# A nanobody against ribosome-binding factor A

The target is ribosome-binding factor A from the Patescibacteria group, and the binder is a 116-residue nanobody.

Target sequence: MSGHRDQAEEALLMRLAARYIAREANRDSLITPTRATLAPGRTKATVYVSVFPDTAVESALSFLRRRQHDFFEFLKKESRLSPIPGVRFEFDLGEKNRQHLDDISRKL

Starting nanobody: EVKLVESGGGLVQPGGSLRLSCAASGSTRIINSMGWYRQTPGKQRDLVADIFSNGITFYGDSVKGRFTISRDNTKNTVYLQMNSLKPEDTAVYYCYGILSKDDDYWGQGTQVTVSS

A model of the two together, with the target as the first chain:
């Protein structure tokens, strides 16, 4: 039962992050939430993103990091999460590495 | 003008400890988020640790349980206690601070080298 609630809240965080990013970000890069992890106690979470093109990763992360507090306020207004987690944005290196390995496998 | 000044880097043997400090000068207000990233040549900067003004902390997976971040809001200073250091922890450590959604700051970096 607790695992089900955590998965539901992580999915909600991803949807809210996508909505926040769509509202706030410019069109020079594509920033896509790929997963979220909720820490034990549900007081903090990390939302992982991918960025296209690869050359925009540093600017996208800087943009998101500066808005971590604003996103917390967005969550307070747009969700019924209890508690409202503090959120950090991170680049999804795991997704990038998995995509690279998949590409190599397909070419074999 | 806000300026981040790192100190405490250096050479240490595997299994040793170091304590990094980063002081923010030129600001009369509490910085929203302060933390540490590290970079090895040819790689992107990785999160080491971050601490929000409300005390919430985040750690990179490879340092969790070994490193502890803390802050002194009265001095606008963040500390990183690094224990059980490994050769893989060798990197340039950059202090990073977020004052607002328009203002973020990087330090010049301090080298940490873990080698026998």
């Amino acid at each position: 039962m607790s695992g089900h609630r955590d998965q539901a809240e992580e999915a909600l965080l991803m949807r809210l992050a996508a909505r926040y990013i769509a509202r706030e970000a410019n069109r020079d890069s594509l920033i896509t939430p790929t997963r979220a992890t909720l820490a034990p106690g549900r007081t903090k979470a990390t939302v992982y993103v991918s960025v296209f093109p690869d050359t925009a990763v540093e600017s996208a992360l800087s943009f998101l990091r500066r808005r971590q507090h604003d996103f917390f306020e967005f969550l307070k207004k747009e969700s019924r999460l209890s508690p409202i987690p503090g959120v950090r944005f991170e680049f999804d290196l795991g997704e990038k590495n998995r995509q690279h390995l998949d590409d190599i496998s397909r070419k074999l | 003008e806000v300026k981040l000044v790192e100190s405490g880097g250096g050479l240490v043997q595997p299994g040793g400890s170091l304590r990094l400090s980063c002081a923010a000068s030129g600001s009369t207000r509490i910085i929203n988020s302060m933390g540490w990233y590290r970079q090895t040549p040819g790689k992107q900067r990785d999160l080491v640790a971050d601490i929000f003004s409300n005390g919430i902390t985040f750690y990179g997976d490879s340092v969790k349980g070994r490193f502890t971040i803390s802050r002194d809001n009265t001095k606008n200073t963040v500390y990183l206690q690094m224990n059980s250091l490994k050769p893989e922890d060798t990197a340039v450590y950059y202090c990073y601070g977020i004052l607002s959604k328009d203002d973020d700051y990087w330090g010049q970096g301090t080298q940490v080298t873990v080698s026998s």

All structures and changes in binding described here are computed, not measured. Residues are numbered sequentially along each chain, with no antibody numbering scheme.

The starting design lies across a helix and neighbouring strands of the target. On the helix side, CDR3 residues Tyr96, Ile98, Lys101 and Asp104 meet the target's run of Arg65, Arg66 and Arg67, while Phe52 of CDR2 rests on target Gln68. On the strand side, CDR2 residues Ile56, Thr57 and Phe58 gather around target Lys44, and the binder's Leu47, Asp50 and Phe58 lie against target Arg88. Framework Tyr37 links the two sides by hydrogen bonding to target Arg65 and Arg88.

Each variant is built on the incumbent, the best design so far, and compared with it. Changes are always to the binder.

## CDR2 and CDR3 across the helix and strands

Phe52Asp replaces the CDR2 ring that rests on target Gln68 with a short acid. This variant is predicted to bind less tightly than the incumbent and is set aside. No reliable pose emerges. Although the target is rich in arginine, this spot probably calls for a broad surface more than a negative charge.

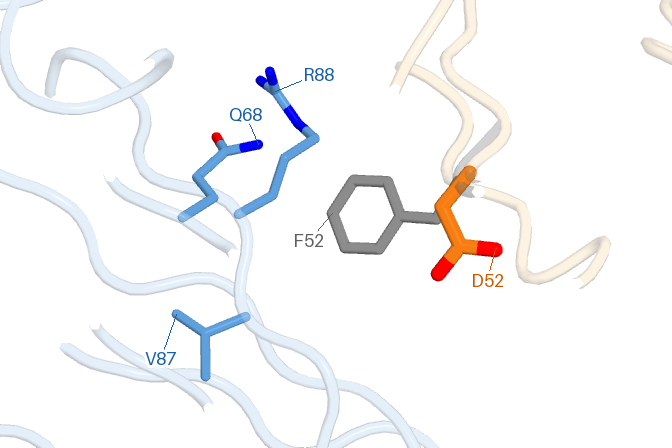
Phe52Asp overlaid on the incumbent's pose near target Gln68, Val87 and Arg88, with the old side chain gray, the new one orange and target residues blue. Throughout, dashed lines are the polar contacts of just the one model drawn; only those that persist from model to model count as bonds in the text.

Asp104Glu lengthens a CDR3 acid that hydrogen bonds to target Ser62 and lies against Arg66. Introducing it lowers the predicted affinity, so Asp104 stays. The variant's placement is uncertain. Since the charge is unchanged, the extra methylene may carry the carboxylate past its best position.

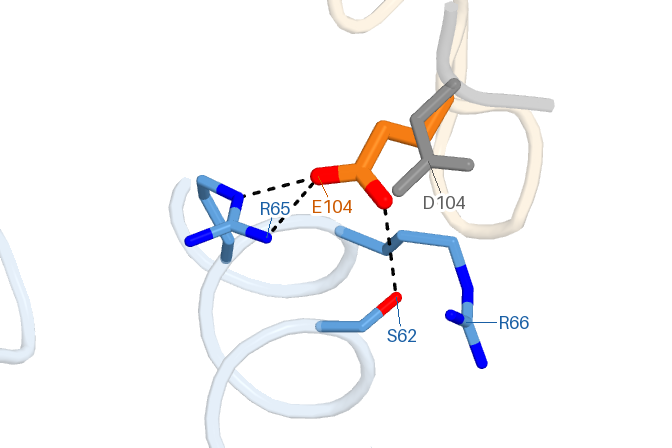
Asp104Glu with target Ser62, Arg65 and Arg66.

Phe58Trp, Ser100Glu and Asp103Gln come together. Phe58 covers target Lys44, Val87 and Arg88, while the two CDR3 residues only graze target Arg66. The combination is likely a large improvement, and it becomes the incumbent.

Trp58 keeps the old contacts and adds target Ala45 and Gly86, whereas Glu100 and Gln103 make no lasting contact. Elsewhere, binder Gln44 gains a hydrogen bond to target Glu58. Binder Lys101 forms a salt bridge with target Glu24, though its charge now sits near that of Arg67. The hydrogen bonds from Tyr37 to target Arg65 and from the Lys101 backbone to target Arg66 disappear, as does Ile98's contact with Arg65. The interface seems to settle differently, and no one change can be credited.

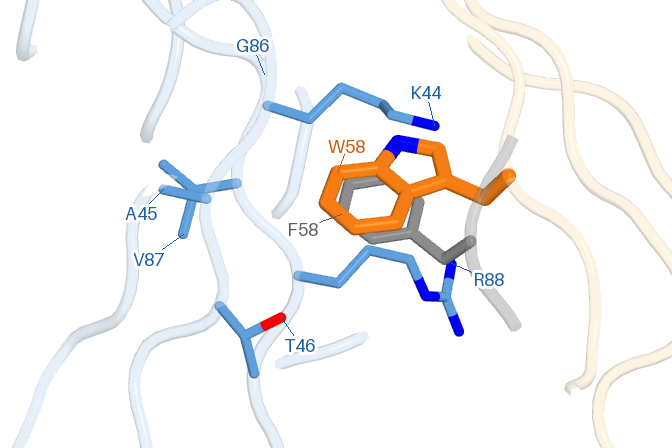
Phe58Trp with target Lys44, Ala45, Thr46, Gly86, Val87 and Arg88.

Phe52Leu, Ile98Glu and Lys101Leu alter both loops. In the incumbent, Phe52 rests on target Gly86 and Ile98 on target Arg66, while Lys101 pairs with target Glu24 and lies along Arg67 and Asp70. According to the prediction, the variant is much worse at holding the target, and it is dropped. It has no dependable pose. An aromatic ring, a nonpolar contact and a salt bridge are disturbed at once, so any of them could matter.

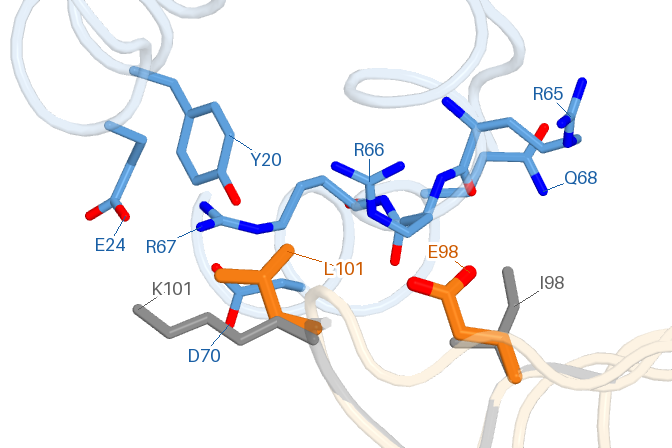
Lys101Leu and Ile98Glu overlaid on the incumbent's pose, near target Glu24, Arg65, Arg66, Arg67 and Asp70.

## CDR1 and the residues facing the helix

Asn32Asp, Phe52Asn and Tyr96Asn put a small polar residue in each CDR. Asn32 hydrogen bonds to target His69, Phe52 touches target Gly86, and Tyr96 lies against target Arg65. The variant is predicted to bind far less tightly and is not kept. Its position on the target is unresolved. Losing two rings plausibly costs packing, and the new acid at 32 may add to the cost, but these effects cannot be separated.

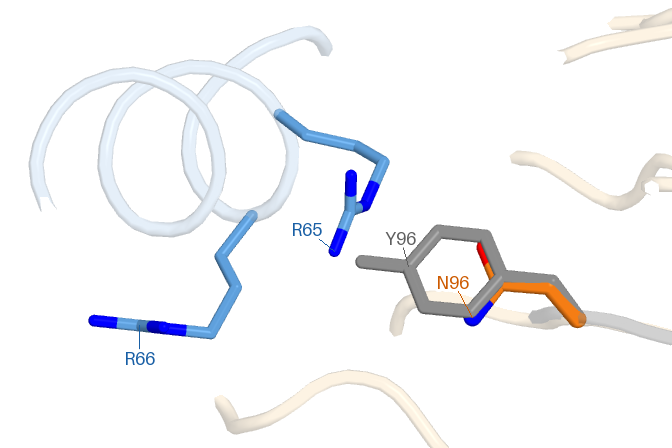
Tyr96Asn overlaid on the incumbent's pose beside target Arg65 and Arg66.

Ser33Met enlarges a CDR1 residue that just brushes target Gln68. Introducing it sharply lowers the predicted affinity, and serine stays. No trustworthy pose is found. The light original contact does not explain so large a loss; methionine may crowd the interface or disturb the loop.

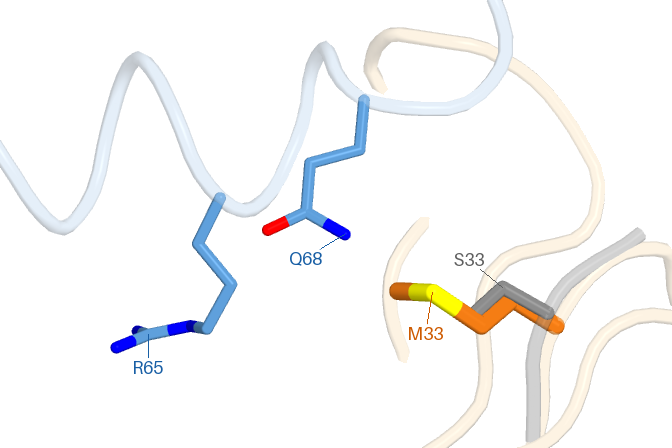
Ser33Met with target Arg65 and Gln68.

Asp104Phe puts a ring in place of the acid lying against target Arg66. This is likely a large setback, so the incumbent stands. The variant cannot be placed with confidence. Aromatic rings can stack on arginine, but this result and Asp104Glu together suggest that the position favors a side chain that is both short and acidic.

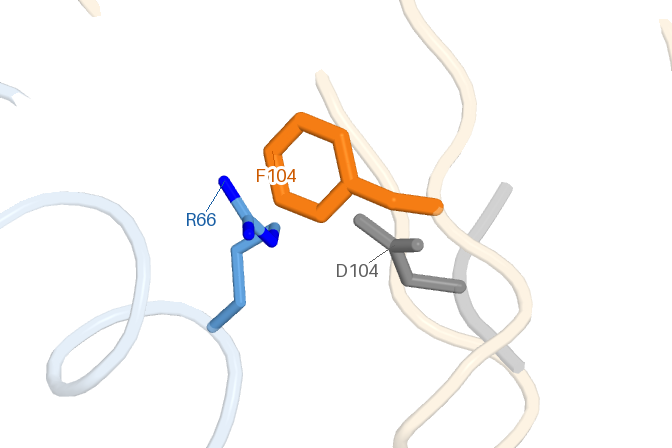
Asp104Phe beside target Arg66.

Lys101Trp replaces the lysine that pairs with target Glu24, touches Asp70 and runs close to the positive Arg67. The prediction makes this binder much worse at holding the target, and Lys101 remains. Again there is no reliable pose. Tryptophan removes the like-charge approach but also the salt bridge, and that loss or its bulk apparently outweighs any relief.

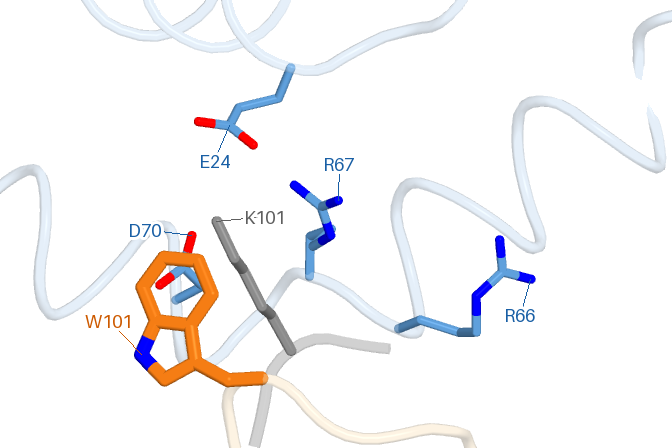
Lys101Trp overlaid on the incumbent's pose among target Glu24, Arg66, Arg67 and Asp70.

## The aromatic positions and CDR1

Phe52Trp enlarges the ring that rests on target Gly86. This variant is predicted to bind more tightly and becomes the incumbent. Trp52 keeps Gly86 and also reaches target Gln68 and Phe72, while binder Trp58 slips off target Ala45. The indole seems wide enough to span from strand to helix, covering surface that phenylalanine leaves open.

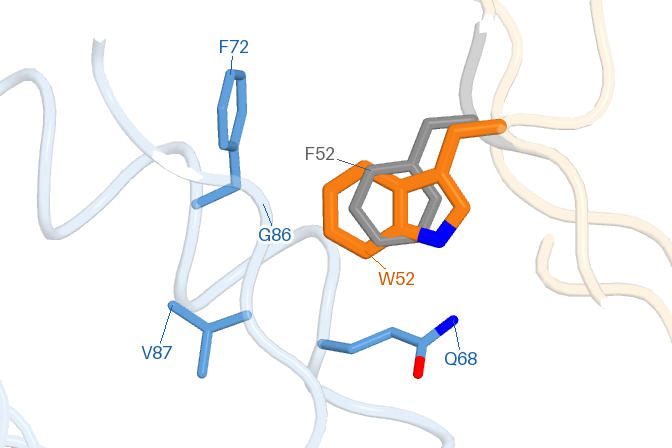
Phe52Trp with target Gln68, Phe72, Gly86 and Val87.

Trp58Phe restores the starting residue where tryptophan covers target Lys44, Gly86, Val87 and Arg88. Introducing it leaves the predicted affinity about the same, and the incumbent keeps Trp58. Phenylalanine holds these contacts except for Val87. Either ring appears to suffice, which cautions against crediting Trp58 alone for the earlier three-change gain.

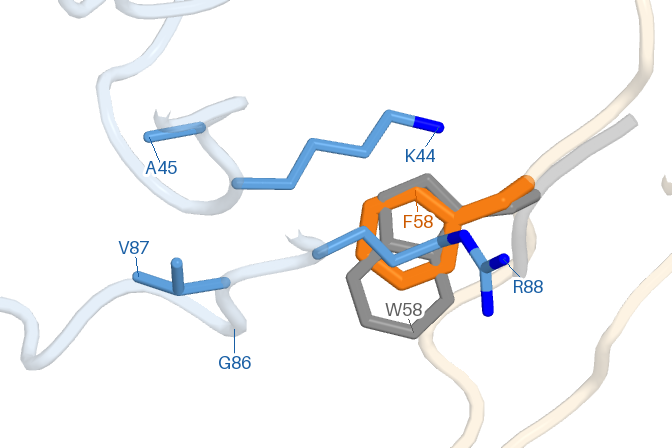
Trp58Phe with target Lys44, Ala45, Gly86, Val87 and Arg88.

Tyr96Phe removes the hydroxyl from a residue that now both hydrogen bonds to target Arg65 and lies against it. This is likely a setback, and tyrosine is retained. Phe96 has no persistent contact with the target. Since the packing goes along with the hydrogen bond, the hydroxyl probably helps hold the arginine against the ring.

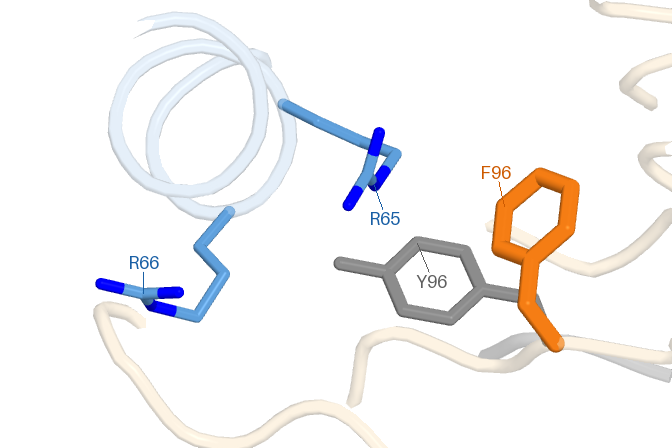
Tyr96Phe near target Arg65 and Arg66.

Trp52Gly deletes the side chain spanning target Gln68, Phe72 and Gly86. According to the prediction, the binder becomes much worse at holding the target, so Trp52 stays. No dependable pose results. Glycine presumably leaves a gap between helix and strand, and it may also loosen CDR2.

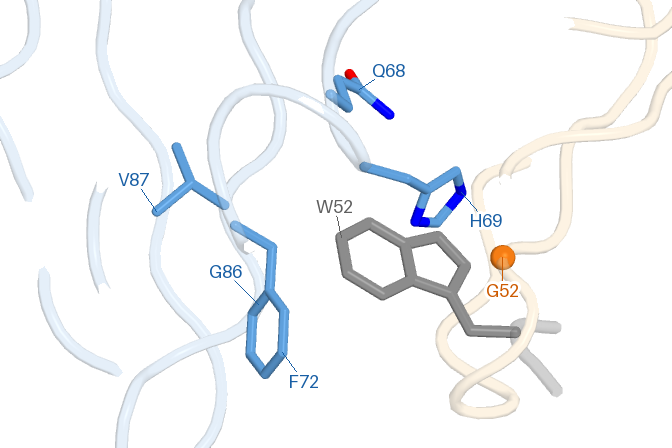
Trp52Gly with target Gln68, His69, Phe72, Gly86 and Val87.

Asn32Arg places a long, positive side chain where asparagine touches and hydrogen bonds to target His69. The variant is predicted to bind more tightly and takes over as incumbent. Arg32 still lies against His69 and extends to a salt bridge with target Glu73. Binder Ser33 now touches His69 and hydrogen bonds to it, and Trp58 regains target Ala45. Arginine's reach likely lets it use an acid one helical turn further along, while its neighbour supplies the hydrogen bond that asparagine made.

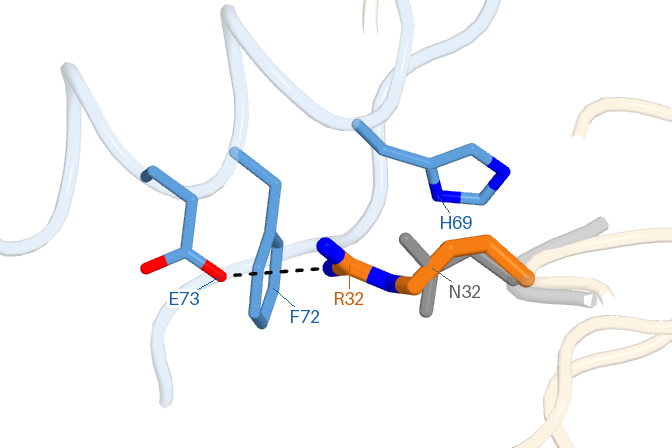
Asn32Arg with target His69, Phe72 and Glu73.

## Contacts along the helix

Asn54Ser, Tyr96Met and Asp104Tyr are combined. Asn54 in CDR2 skims target Phe72, Tyr96 hydrogen bonds to target Arg65, and Asp104 lies against target Arg66. Introducing all three greatly lowers the predicted affinity, and none is carried forward.

The binder shifts on the target. Ser54 makes no lasting contact, Met96 only grazes Arg66, and Tyr104 still lies against Arg66. Further away, Arg32 loses its salt bridge to target Glu73, Tyr37 its hydrogen bond to target Arg88, and Trp52 its contact with target Phe72. The result agrees with the single changes at 96 and 104, though it isolates neither.

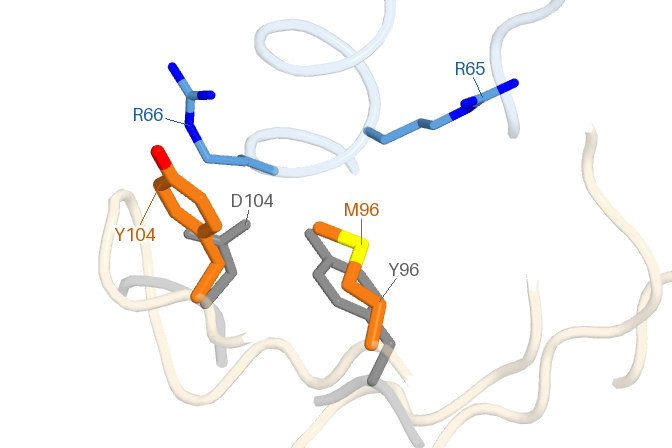
Asp104Tyr and Tyr96Met with target Arg65 and Arg66.

Trp52Ser puts a small hydroxyl side chain in place of the indole, which now touches target Gln68, His69, Phe72 and Gly86. This is likely a large setback, and the incumbent stands. The variant's pose is uncertain. Because serine fares poorly without glycine's unusual flexibility, lost packing is the simpler explanation for both.

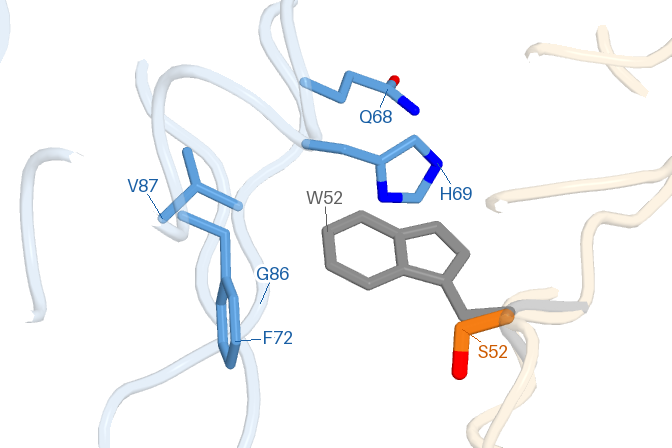
Trp52Ser overlaid on the incumbent's pose near target Gln68, His69, Phe72, Gly86 and Val87.

Arg32Tyr, Trp52Ile and Lys101Tyr change one position in each CDR. Arg32 pairs with target Glu73, Trp52 spans helix and strand, and Lys101 now pairs with both target Glu24 and Asp70. According to the prediction, the variant is far worse at holding the target, and it is discarded.

Tyr32 stays on target His69 but cannot form the salt bridge, Ile52 scarcely reaches target Gly86, and Tyr101 makes no stable contact. Ser33 also leaves His69, and Trp58 leaves target Ala45. Tyr37 and Ile98 recover their contacts with target Arg65, but these apparently cannot offset the combined loss of charge pairing and packing.

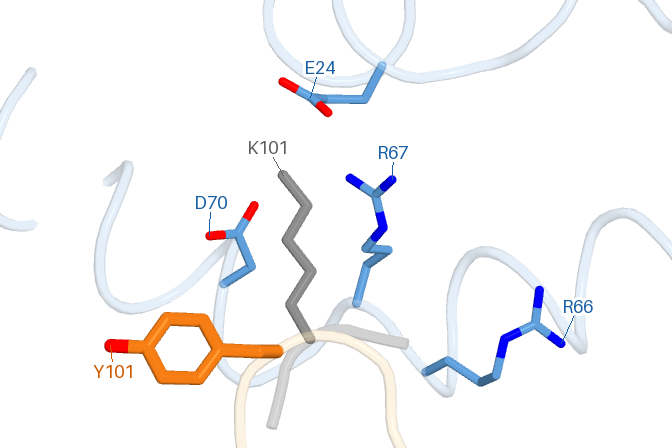
Lys101Tyr with target Glu24, Arg66, Arg67 and Asp70.

## The strand contacts and CDR3

Thr57Glu changes a CDR2 residue whose backbone hydrogen bonds to target Lys44. This variant is predicted to bind about as tightly as the incumbent, which keeps Thr57. Glu57 makes the same backbone bond and adds no salt bridge. The side chain seems to contribute little, so a charge complementary to the lysine brings no evident benefit.

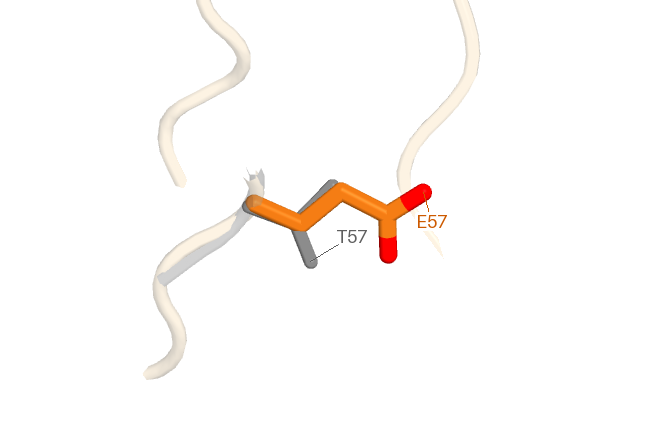
Thr57Glu, with no target residue near enough to be drawn.

Trp58Phe is now tried with Arg32 present, where tryptophan covers target Lys44, Ala45, Gly86, Val87 and Arg88. Introducing it again keeps the predicted affinity about level, and Trp58 stays. Phenylalanine gives up Ala45 and Val87 but holds the rest, suggesting that those two contacts add little.

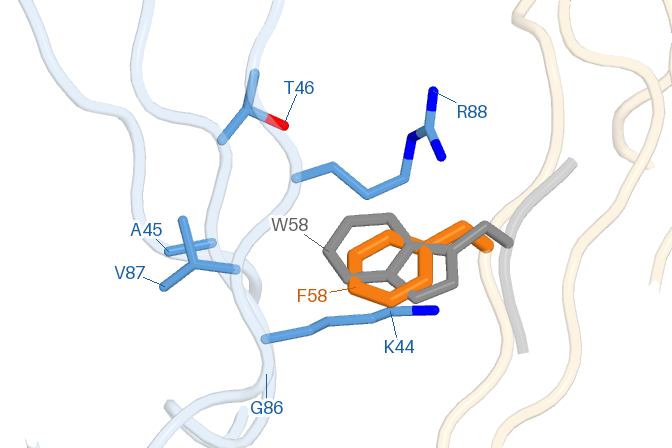
Trp58Phe with target Lys44, Ala45, Thr46, Gly86, Val87 and Arg88.

Thr57Ser, Ile98Phe and Asp102Ser are made together. Thr57 supplies the backbone bond to target Lys44, Ile98 lies against target Arg66 and His69, and Asp102 forms salt bridges with target Arg66 and Arg67. The combination is likely a large setback and is not kept.

Ser57 and Phe98 preserve their predecessors' contacts, but Ser102 merely brushes Arg66. Ser33 loses target His69, and Lys101 no longer sits close to the charge of target Arg67. The missing Asp102 salt bridges are a plausible cause, although a bulkier residue at 98 could also unsettle the His69 contact.

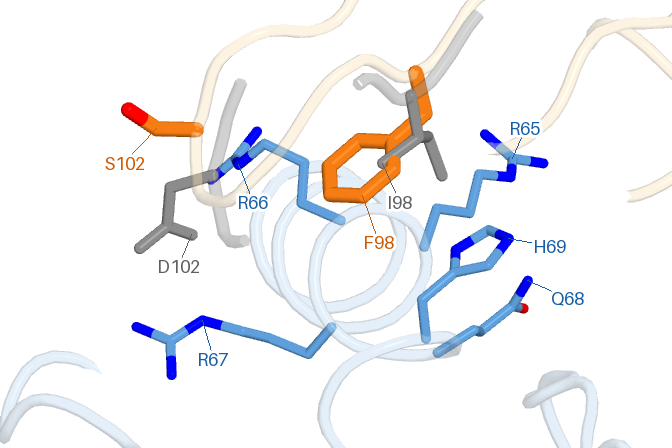
Ile98Phe and Asp102Ser with target Arg65, Arg66, Arg67, Gln68 and His69.

## What the target wants

The best design overall carries Asn32Arg, Phe52Trp, Phe58Trp, Ser100Glu and Asp103Gln. It is predicted to bind far better than the starting nanobody, and its interface is modelled with confidence.

Final nanobody: EVKLVESGGGLVQPGGSLRLSCAASGSTRIIRSMGWYRQTPGKQRDLVADIWSNGITWYGDSVKGRFTISRDNTKNTVYLQMNSLKPEDTAVYYCYGILEKDQDYWGQGTQVTVSS

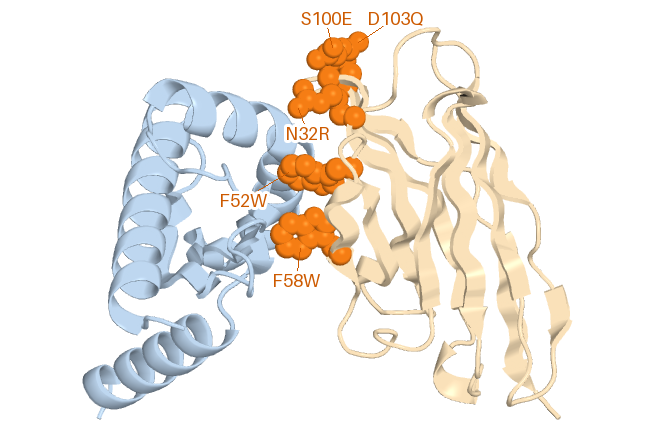
The final complex, with the target pale blue, the binder pale orange and the side chains that differ from the start as orange spheres.

The predictions favor a large aromatic at binder position 52, with tryptophan the best tried, to join the target's helix at Gln68, His69 and Phe72 to its strand at Gly86. At 58, either tryptophan or phenylalanine serves to cover target Lys44, Gly86 and Arg88. Position 57 works through its backbone and accepts threonine or glutamate. Binder Tyr37, Leu47 and Asp50 also surround target Arg88, but are never varied.

Along the helix, the predictions favor charges matched to their local partners: arginine at 32 for target Glu73, lysine at 101 for target Glu24 and Asp70, and aspartate at 104 beside target Arg66. Aspartate at 102 pairs with target Arg66 and Arg67 and looks worth keeping, as does Ile98, though both are changed only in combinations. Tyrosine at 96 offers target Arg65 a hydroxyl as well as a ring, and the small Ser33 fits against target His69.

The computed results argue against small side chains at 52, methionine at 33, a longer or aromatic residue at 104, removing the hydroxyl at 96, and trading the charge at 101 for hydrophobic bulk.